A proline set between two arginines marks the loop at this site, which is otherwise built mostly from helices. The target is a HEPN domain-containing protein from Candidatus Falkowbacteria, possibly just one domain of it, and the binder is a nanobody of 112 residues.

Target sequence: MKTTKQQEINFLQIRSFLESVERRLKKAEQILKVDEQSGFQAAYEAMIRASLGFMLSFGRRPRSTVGHHKIIIEFVGQKFGNKYVSLIGSFDEMRKKRNKAIYEPFGTIGEKEAADAIKTAKEFIGIVYNHIRDKDRQPTLKI

Starting nanobody: EVQLVESGGGLVQAGGSLRLSCVASGIDVDELLLAWYRQPPGNERDWVATIFLDYIDYADSVKGRFTVSRDNAKNTLYLQMNSLEPEDTATYYCWDELTEIWGQGTLVTVSS

The two are predicted to dock like this:
């Protein structure tokens, strides 16, 4: 890339950031017990945070623009590849549901949707964590 | 709940400097993907700078003149603006990408 500056990648910092993401996911499970919509939103936010760490592991950062979450999810989908099309699809559906829930006085997120969101987040964040771990360890391993 | 409050705007002569603050509450500032945006009168909001962990990006129009920094003890994001030009006149907003919450903005006016 002729105009993109190479960024030094601090894997220790990225791993520490991902540990905070895992703590947030555990909190989302607790929040779910009292409020499905809040638990769903917390799970979704944990996934977006994991996605930022993932982007950093490639030396990339999103520019802040309207629609940032969609751009982030598209980046992750490209890197995850066809094996994970269903998982990335679920992530994007969560984005759409989260956006709808922000603007409505009543939640549209039920107990099953919130539980499925936690399950999806655990799978997604686990894949990101393994990618960061493998990329940090050299020699390069396939994701 | 995350809240962002900007301050430090005002009137300044061209060539001058201002330091804007964005105080975060409800979350630690070092865990946020934070950005400064600005909205010139009658125009759309333009991206200025982004900070995430130790990674900072600037719009080309402000590189070398603006500096972003963070004070974790005060839970505050700063924008140091030097060599200000009339074209920098705008309402400046702090924005968290994760929660998609905007601050209310602080007006910067740069006079010739």
């Amino acid at each position: 890339m002729k105009t993109t500056k190479q960024q030094e990648i601090n894997f220790l910092q990225i791993r520490s950031f991902l540990e905070s993401v895992e703590r947030r996911l555990k909190k989302a499970e607790q929040i779910l017990k009292v409020d499905e919509q809040s638990g769903f939103q917390a799970a979704y936010e944990a996934m977006i945070r994991a996605s930022l760490g993932f982007m950093l592991s490639f030396g990339r950062r999103p520019r802040s623009t309207v629609g940032h979450h969609k751009i982030i999810i598209e980046f992750v989908g490209q890197k995850f590849g066809n094996k994970y099309v269903s998982l990335i699809g679920s992530f994007d559906e969560m984005r759409k549901k989260r956006n709808k829930a922000i603007y409505e006085p009543f939640g549209t997120i039920g107990e099953k949707e919130a539980a499925d969101a936690i399950k999806t987040a655990k799978e997604f964040i686990g894949i990101v964590y393994n990618h960061i771990r493998d990329k940090d360890r050299q020699p390069t391993l396939k994701i | 709940e995350v809240q962002l409050v900007e301050s430090g705007g005002g009137l300044v002569q061209a060539g001058g400097s201002l330091r804007l603050s964005c105080v975060a509450s409800g979350i630690d500032v070092d865990e946020l993907l934070l950005a400064w945006y600005r909205q010139p009168p009658g125009n759309e909001r333009d991206w200025v700078a982004t900070i995430f962990l130790d990674y900072i990006d600037y719009a080309d129009s402000v590189k070398g003149r603006f500096t972003v920094s963070r004070d974790n003890a005060k839970n505050t994001l700063y924008l140091q603006m030097n060599s200000l030009e009339p074209e920098d006149t705008a309402t400046y907003y702090c924005w968290d990408e994760l929660t998609e919450i905007w601050g209310q903005g602080t007006l910067v006016t740069v006079s010739s």

All structures here are predictions, and every verdict on binding is computed from those modelled interfaces, not measured. Numbering runs sequentially along each chain and follows no antibody scheme. Each variant is made from the running best and compared with it, and replacements are always in the binder.

## Variant 1: position 33

Leu33Phe enlarges a CDR1 side chain that rests against target Leu52. The variant is predicted to bind better and becomes the running best. The ring keeps Leu52 and also reaches target Pro62 and His68, while binder Ile27 loses touch with target Arg24. In this background, the wider nonpolar contact probably accounts for the gain.

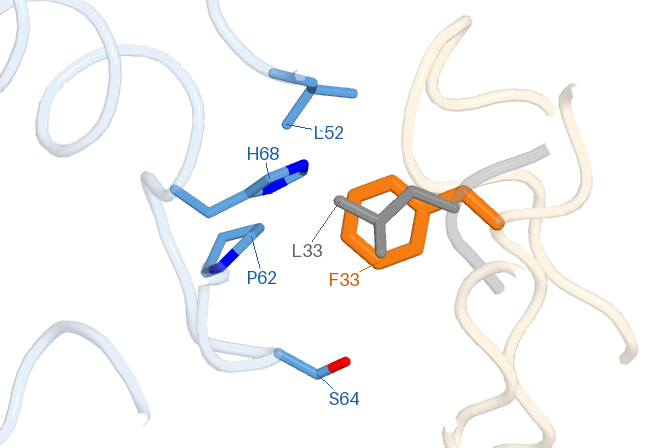
Leu33Phe beside target Leu52, Pro62, Ser64 and His68, with the old side chain gray, the new one orange and target residues blue. These views use one predicted model apiece and draw its polar contacts as dashes; the description keeps to bonds found in a majority of the models.

## Variant 2: positions 53 and 55

Leu53Ala and Tyr55His both alter CDR2, where the leucine lies against target Gln13 and Phe17 and the tyrosine against target Gln7 and Arg61. Together they are predicted to impair binding severely, so neither is kept. The variant has no reliable placement on the target. Alanine may be too short to cover Phe17, but the histidine could also contribute.

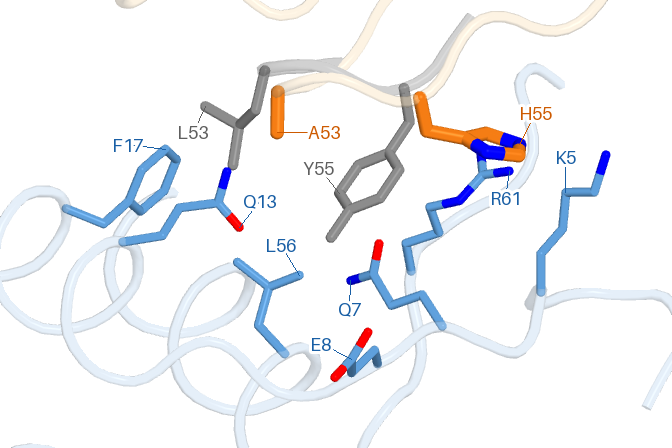
Leu53Ala and Tyr55His laid onto the earlier design's pose, near target Gln7, Gln13, Phe17 and Arg61.

## Variant 3: positions 98 and 99

In CDR3, Leu98Arg replaces a residue that touches target Ile48 and Arg49 and hydrogen-bonds through its backbone to target His69. Thr99Asn replaces its neighbour, whose backbone bonds to target Arg98. This variant is predicted to bind far worse and is dropped. Its pose is too uncertain to interpret, though a positive charge beside target Arg49 is a plausible liability.

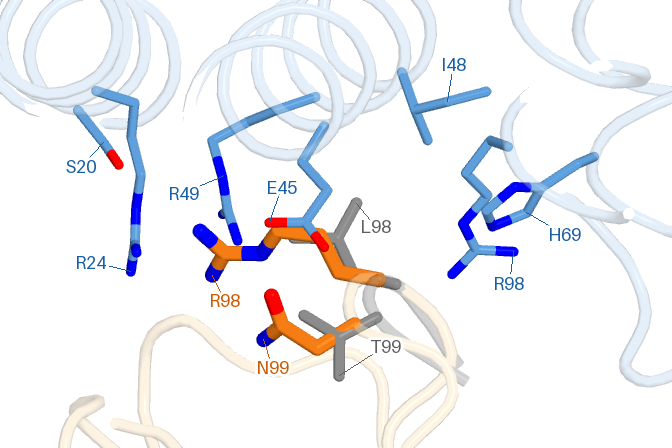
Leu98Arg and Thr99Asn laid onto the earlier design's pose, near target Ile48, Arg49, His69 and Arg98.

## Variant 4: positions 33 and 97

Phe33Tyr adds a hydroxyl to the ring that meets target Leu52, Pro62 and His68. Glu97Leu removes a CDR3 carboxylate that hydrogen-bonds to target Ser64 and His68. The pair is predicted to improve binding, and both are carried forward.

Tyr33 sits against target Pro62 and hydrogen-bonds to its backbone. Leu97 contacts target Pro62, His68 and Ile72 and retains the backbone bond to His69. This patch may suit a hydrocarbon better than a carboxylate, which is costly to strip of water, but the credit cannot be divided between the replacements.

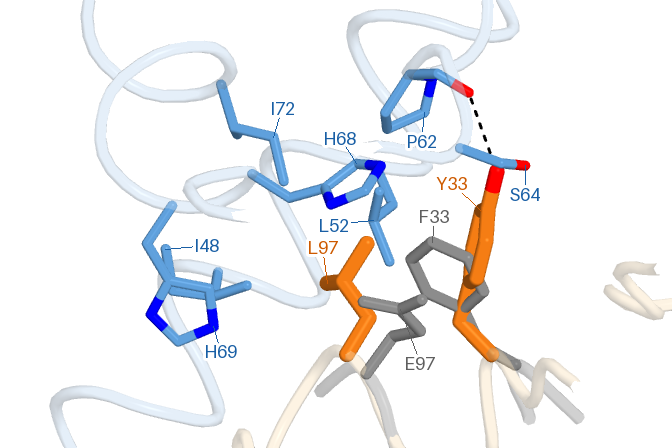
Phe33Tyr and Glu97Leu among target Leu52, Pro62, Ser64, His68 and Ile72.

## Variant 5: positions 33 and 98

Tyr33Val gives up the ring and hydroxyl that engage target Pro62, while Leu98Ile moves the branch point of the side chain facing target Ile48 and Arg49. The result is predicted to bind far better and takes over as the running best.

Val33 only grazes target Leu52 and Pro62, whereas Ile98 spreads across target Glu45, Ile48, Arg49 and Leu52, still bonding to His69 through its backbone. Binder Leu97 now also meets target Leu52, and binder Ile27 regains target Arg24. Isoleucine may fit this helix face more closely, and the smaller valine may give CDR3 room to settle.

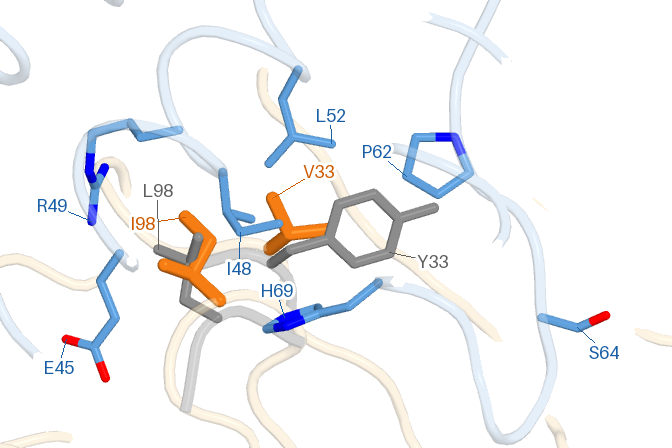
Tyr33Val and Leu98Ile with target Glu45, Ile48, Arg49, Leu52 and Pro62.

## Variant 6: positions 50 and 57

Thr50Asn changes a CDR2 residue that just brushes target Pro62. Asp57Ser changes one that forms a salt bridge with target Arg61 and lies against Arg63. The variant is predicted to bind worse, leaving the running best in place. Asn50 makes only slight contact, and Ser57 hydrogen-bonds to target Lys5 and Arg61. Neutral bonds may be a poor substitute for a charge pair on so basic a loop.

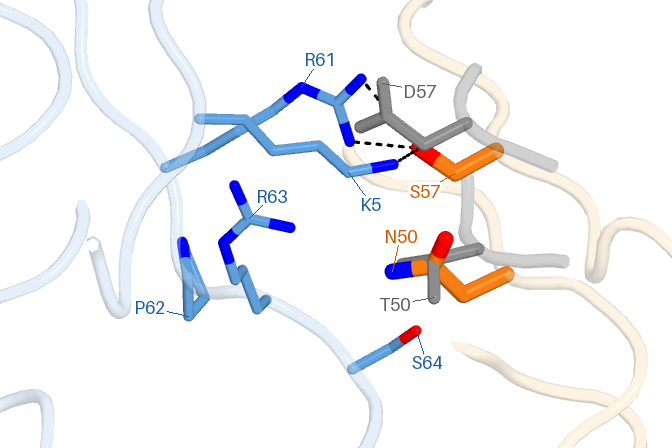
Thr50Asn and Asp57Ser near target Lys5, Arg61, Pro62, Arg63 and Ser64.

## Variant 7: positions 53 and 54

Leu53His and Asp54Tyr put rings at the tip of CDR2, where the leucine covers target Gln13 and Phe17 and the aspartate hydrogen-bonds to Gln13. They are predicted to impair binding greatly and are discarded. No dependable pose emerges. A polar histidine may suit Phe17 poorly, or the tyrosine may crowd the helix.

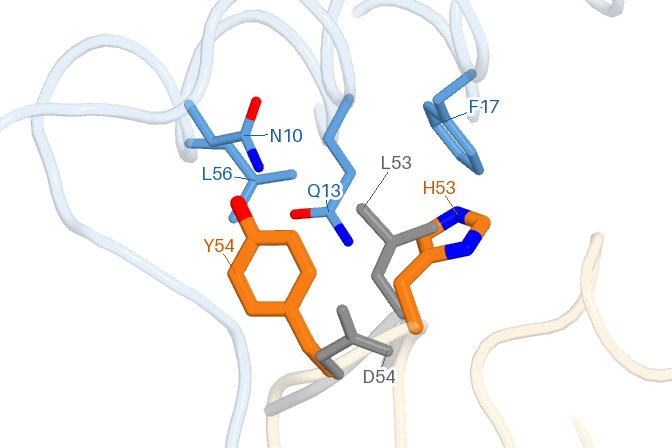
Leu53His and Asp54Tyr laid onto the earlier design's pose, near target Asn10, Gln13, Phe17 and Leu56.

## Variant 8: positions 55 and 57

Tyr55Phe takes the hydroxyl off a ring lying against target Leu56 and Arg61, and Asp57Asn neutralizes the salt-bridge partner of Arg61. This combination is predicted to bind worse and is not kept. Phe55 touches target Gln7 and Arg61, while Asn57 manages a hydrogen bond to Arg61 but loses Arg63. As in variant 6, the missing negative charge is a likely cause, although it again comes with another change.

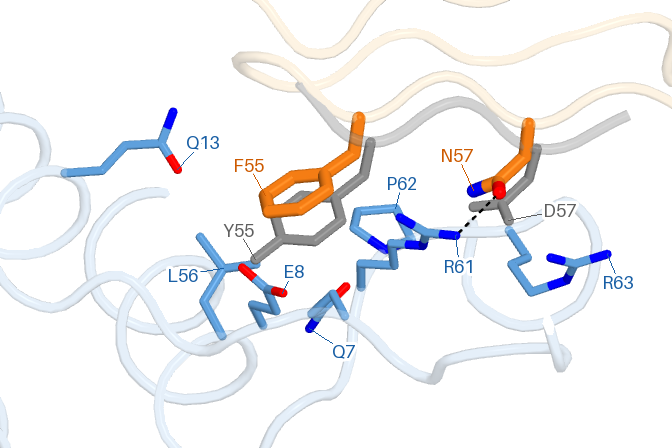
Tyr55Phe and Asp57Asn beside target Gln7, Leu56, Arg61 and Arg63.

## Variant 9: positions 33 and 55

Val33Met lengthens a side chain that hardly reaches target Leu52 and Pro62. Tyr55Arg brings a charge to the position facing target Leu56 and Arg61. The two are predicted to impair binding, and the running best stands. Met33 contacts target Pro62, but Arg55 ends up close to target Arg61, where repulsion may outweigh any added packing.

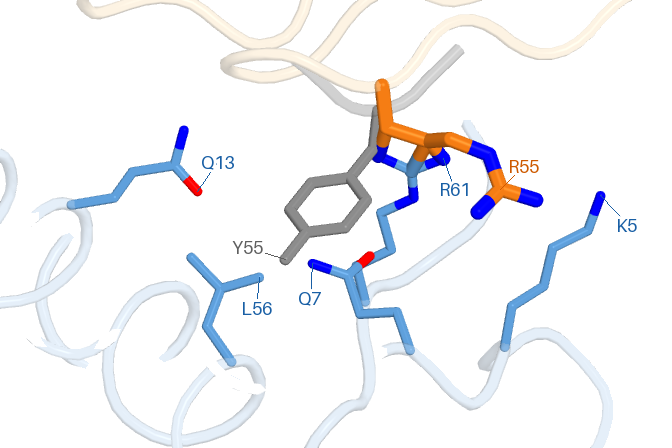
Tyr55Arg near target Gln7, Leu56 and Arg61.

## Variant 10: positions 55 and 98

Tyr55Val shrinks the residue on target Leu56 and Arg61. Ile98Leu restores the starting residue where isoleucine spans target Glu45, Ile48, Arg49 and Leu52. The variant is predicted to bind much worse and is set aside. Val55 touches only Arg61, and Leu98 loses Glu45, Leu52 and the backbone bond to target His69. Since the leucine and isoleucine are equal in size, any effect at position 98 probably comes from shape.

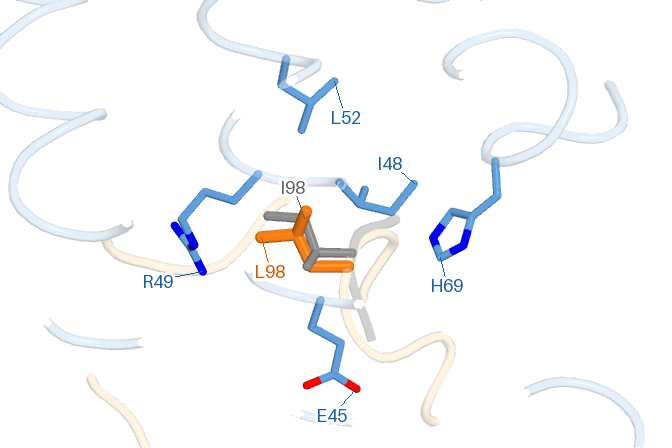
Ile98Leu against target Glu45, Ile48, Arg49, Leu52 and His69.

## Variant 11: positions 52 and 55

Phe52Tyr adds a hydroxyl to a CDR2 ring nestled among target Phe17, Leu52, Leu56 and Pro62. Tyr55Ile replaces the nearby ring on target Leu56 and Arg61. The pair is predicted to bind worse, so it goes no further. Binder Tyr52 contacts Leu56 and Arg61 but leaves Phe17, Leu52 and Pro62, and Ile55 touches target Gln7 and Arg61. The hydroxyl may be unwelcome in this hydrophobic cluster, displacing the ring.

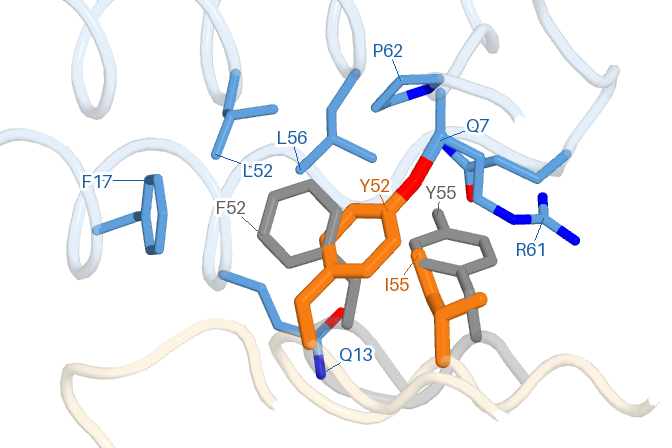
Phe52Tyr and Tyr55Ile with target Phe17, Leu52, Leu56, Arg61 and Pro62.

## Variant 12: positions 97 and 98

Leu97Arg replaces the side chain on target Leu52, Pro62 and Ile72, and Ile98Thr replaces the one on target Glu45, Ile48, Arg49 and Leu52. A large loss of binding is predicted, and both are dropped. The model cannot place this variant with confidence. Making both residues polar probably deprives CDR3 of its hydrophobic anchor.

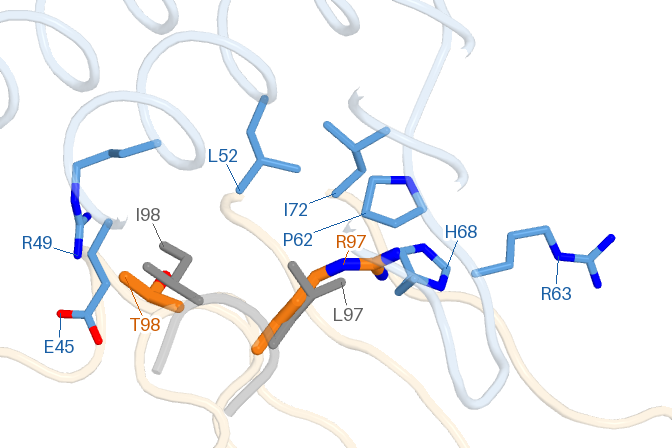
Leu97Arg and Ile98Thr laid onto the earlier design's pose, near target Glu45, Arg49, Leu52, Pro62 and Ile72.

## Variant 13: CDR3 revisited

Leu97Glu and Ile98Leu return CDR3 to its starting sequence, replacing the residues that share target Leu52 and reach Ile72 and Glu45, respectively. This variant is predicted to bind far worse than the running best, which stays. Glu97 hydrogen-bonds to target Ser64 and His68 but leaves Leu52, Pro62 and Ile72. Leu98 loses target Glu45 and its backbone bond to His69. The recovered polar bonds apparently cannot make up for these losses.

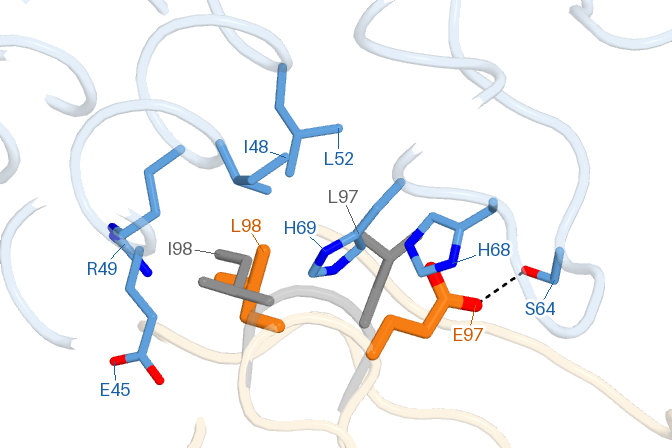
Leu97Glu and Ile98Leu with target Glu45, Ile48, Leu52, Ser64, His68 and His69.

## Variant 14: positions 55 and 98

Tyr55Glu puts an acid where the ring meets target Leu56 and Arg61, and Ile98Val trims a carbon from the side chain spanning target Glu45 to Leu52. The replacements are predicted to impair binding and are not adopted. Glu55 touches Arg61 without forming a salt bridge. Val98 keeps Glu45, Ile48, Arg49 and the His69 bond but falls short of Leu52. The loss is milder than in variants 10 and 13, hinting that a branch next to the backbone helps here.

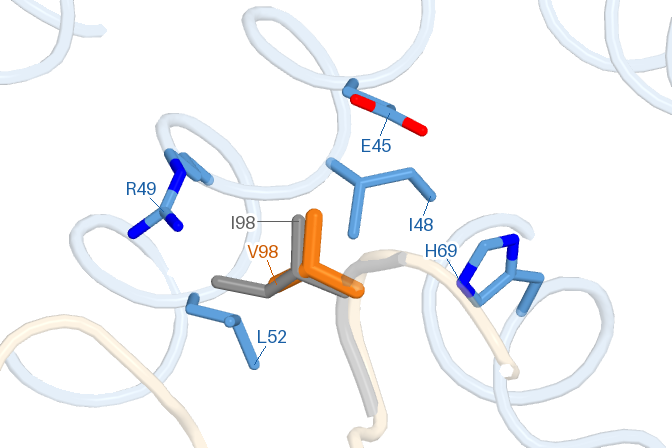
Ile98Val beside target Glu45, Ile48, Arg49, Leu52 and His69.

## Variant 15: positions 55 and 100

Tyr55His alters the ring on target Leu56 and Arg61. Glu100Leu removes a CDR3 acid that rests on target His69 and forms a salt bridge with target Arg98. The variant is predicted to bind far worse and is discarded. His55 hydrogen-bonds to Arg61, and Leu100 still touches His69 and Arg98 but cannot pair with a charge. The lost salt bridge is a reasonable suspect, though histidine at 55 also appears in variant 2.

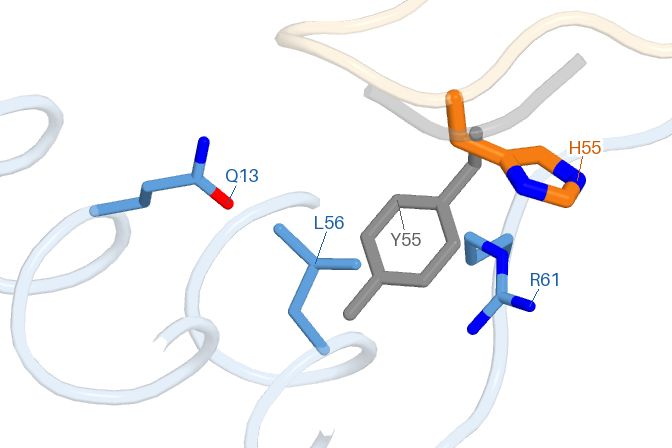
Tyr55His near target Gln13, Leu56 and Arg61.

## Variant 16: positions 53 and 98

Leu53His changes the contact with target Gln13 and Phe17, while Ile98Phe brings a ring to target Glu45, Ile48, Arg49 and Leu52. The pair is predicted to impair binding heavily, and the running best is unchanged. There is no trustworthy pose to inspect. Phenylalanine may be too bulky, but the histidine, shared with variant 7, could be responsible.

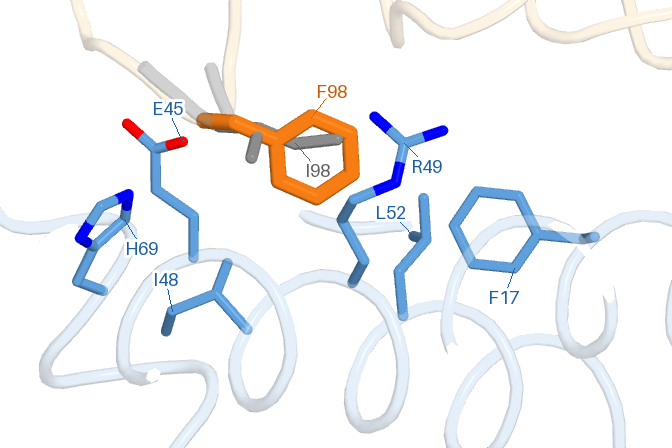
Ile98Phe laid onto the earlier design's pose, near target Glu45, Ile48, Arg49, Leu52 and His69.

## Variant 17: position 55

Tyr55Gly removes the whole side chain that lies on target Leu56 and Arg61. It is predicted to bind about as well as the running best, which keeps its tyrosine. Gly55 bonds to Arg61 through its backbone, and binder Trp95 gains contact with target His68. The ring therefore seems dispensable. Earlier losses involving this position more likely reflect the accompanying replacement, or a drawback of the incoming side chain, than the absence of tyrosine.

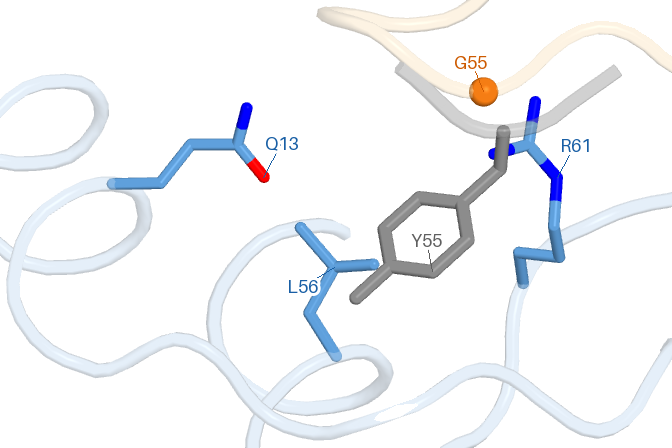
Tyr55Gly beside target Gln13, Leu56 and Arg61.

## What this target wants

The best design overall is variant 5, which differs from the start by Leu33Val, Glu97Leu and Leu98Ile. It is predicted to bind far better than the starting nanobody, and its interface is modelled with confidence.

Final nanobody: EVQLVESGGGLVQAGGSLRLSCVASGIDVDELVLAWYRQPPGNERDWVATIFLDYIDYADSVKGRFTVSRDNAKNTLYLQMNSLEPEDTATYYCWDLITEIWGQGTLVTVSS

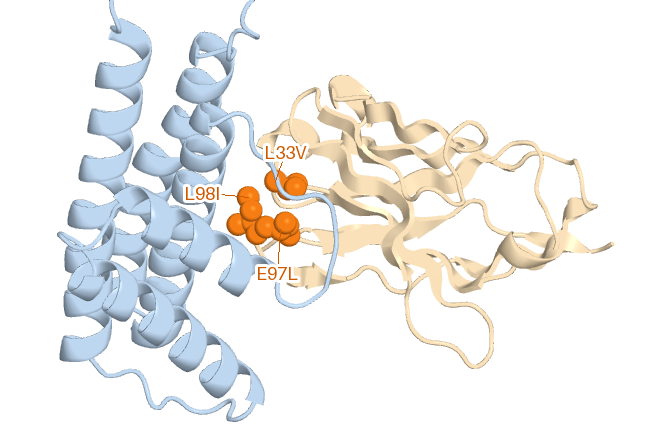
The whole final complex, with the target pale blue, the binder pale orange and the side chains that differ from the start as orange spheres.

The predictions favor a hydrophobic centre built around target Leu52. In CDR3, that means leucine at 97, reaching target Pro62 and Ile72, and isoleucine at 98, covering target Ile48 and Arg49, with both backbones bonded to target His69. In CDR2, they favor phenylalanine at 52 and leucine at 53 against target Phe17. Position 33 can be small alongside this CDR3, and position 55 appears not to need its ring.

Around that centre, the predictions favor acids facing the target's arginines: binder Asp57 with Arg61, and binder Glu100 with Arg98. Binder Glu31, paired with target Arg23 and Arg24, fits the pattern but is untested.

They disfavor neutralizing positions 57 or 100, adding positive charge near target Arg49 or Arg61, putting polar groups at 52, 53, 97 or 98, and changing the shape of the side chain at 98. Most of these preferences come from paired replacements, so they are inferences about individual positions.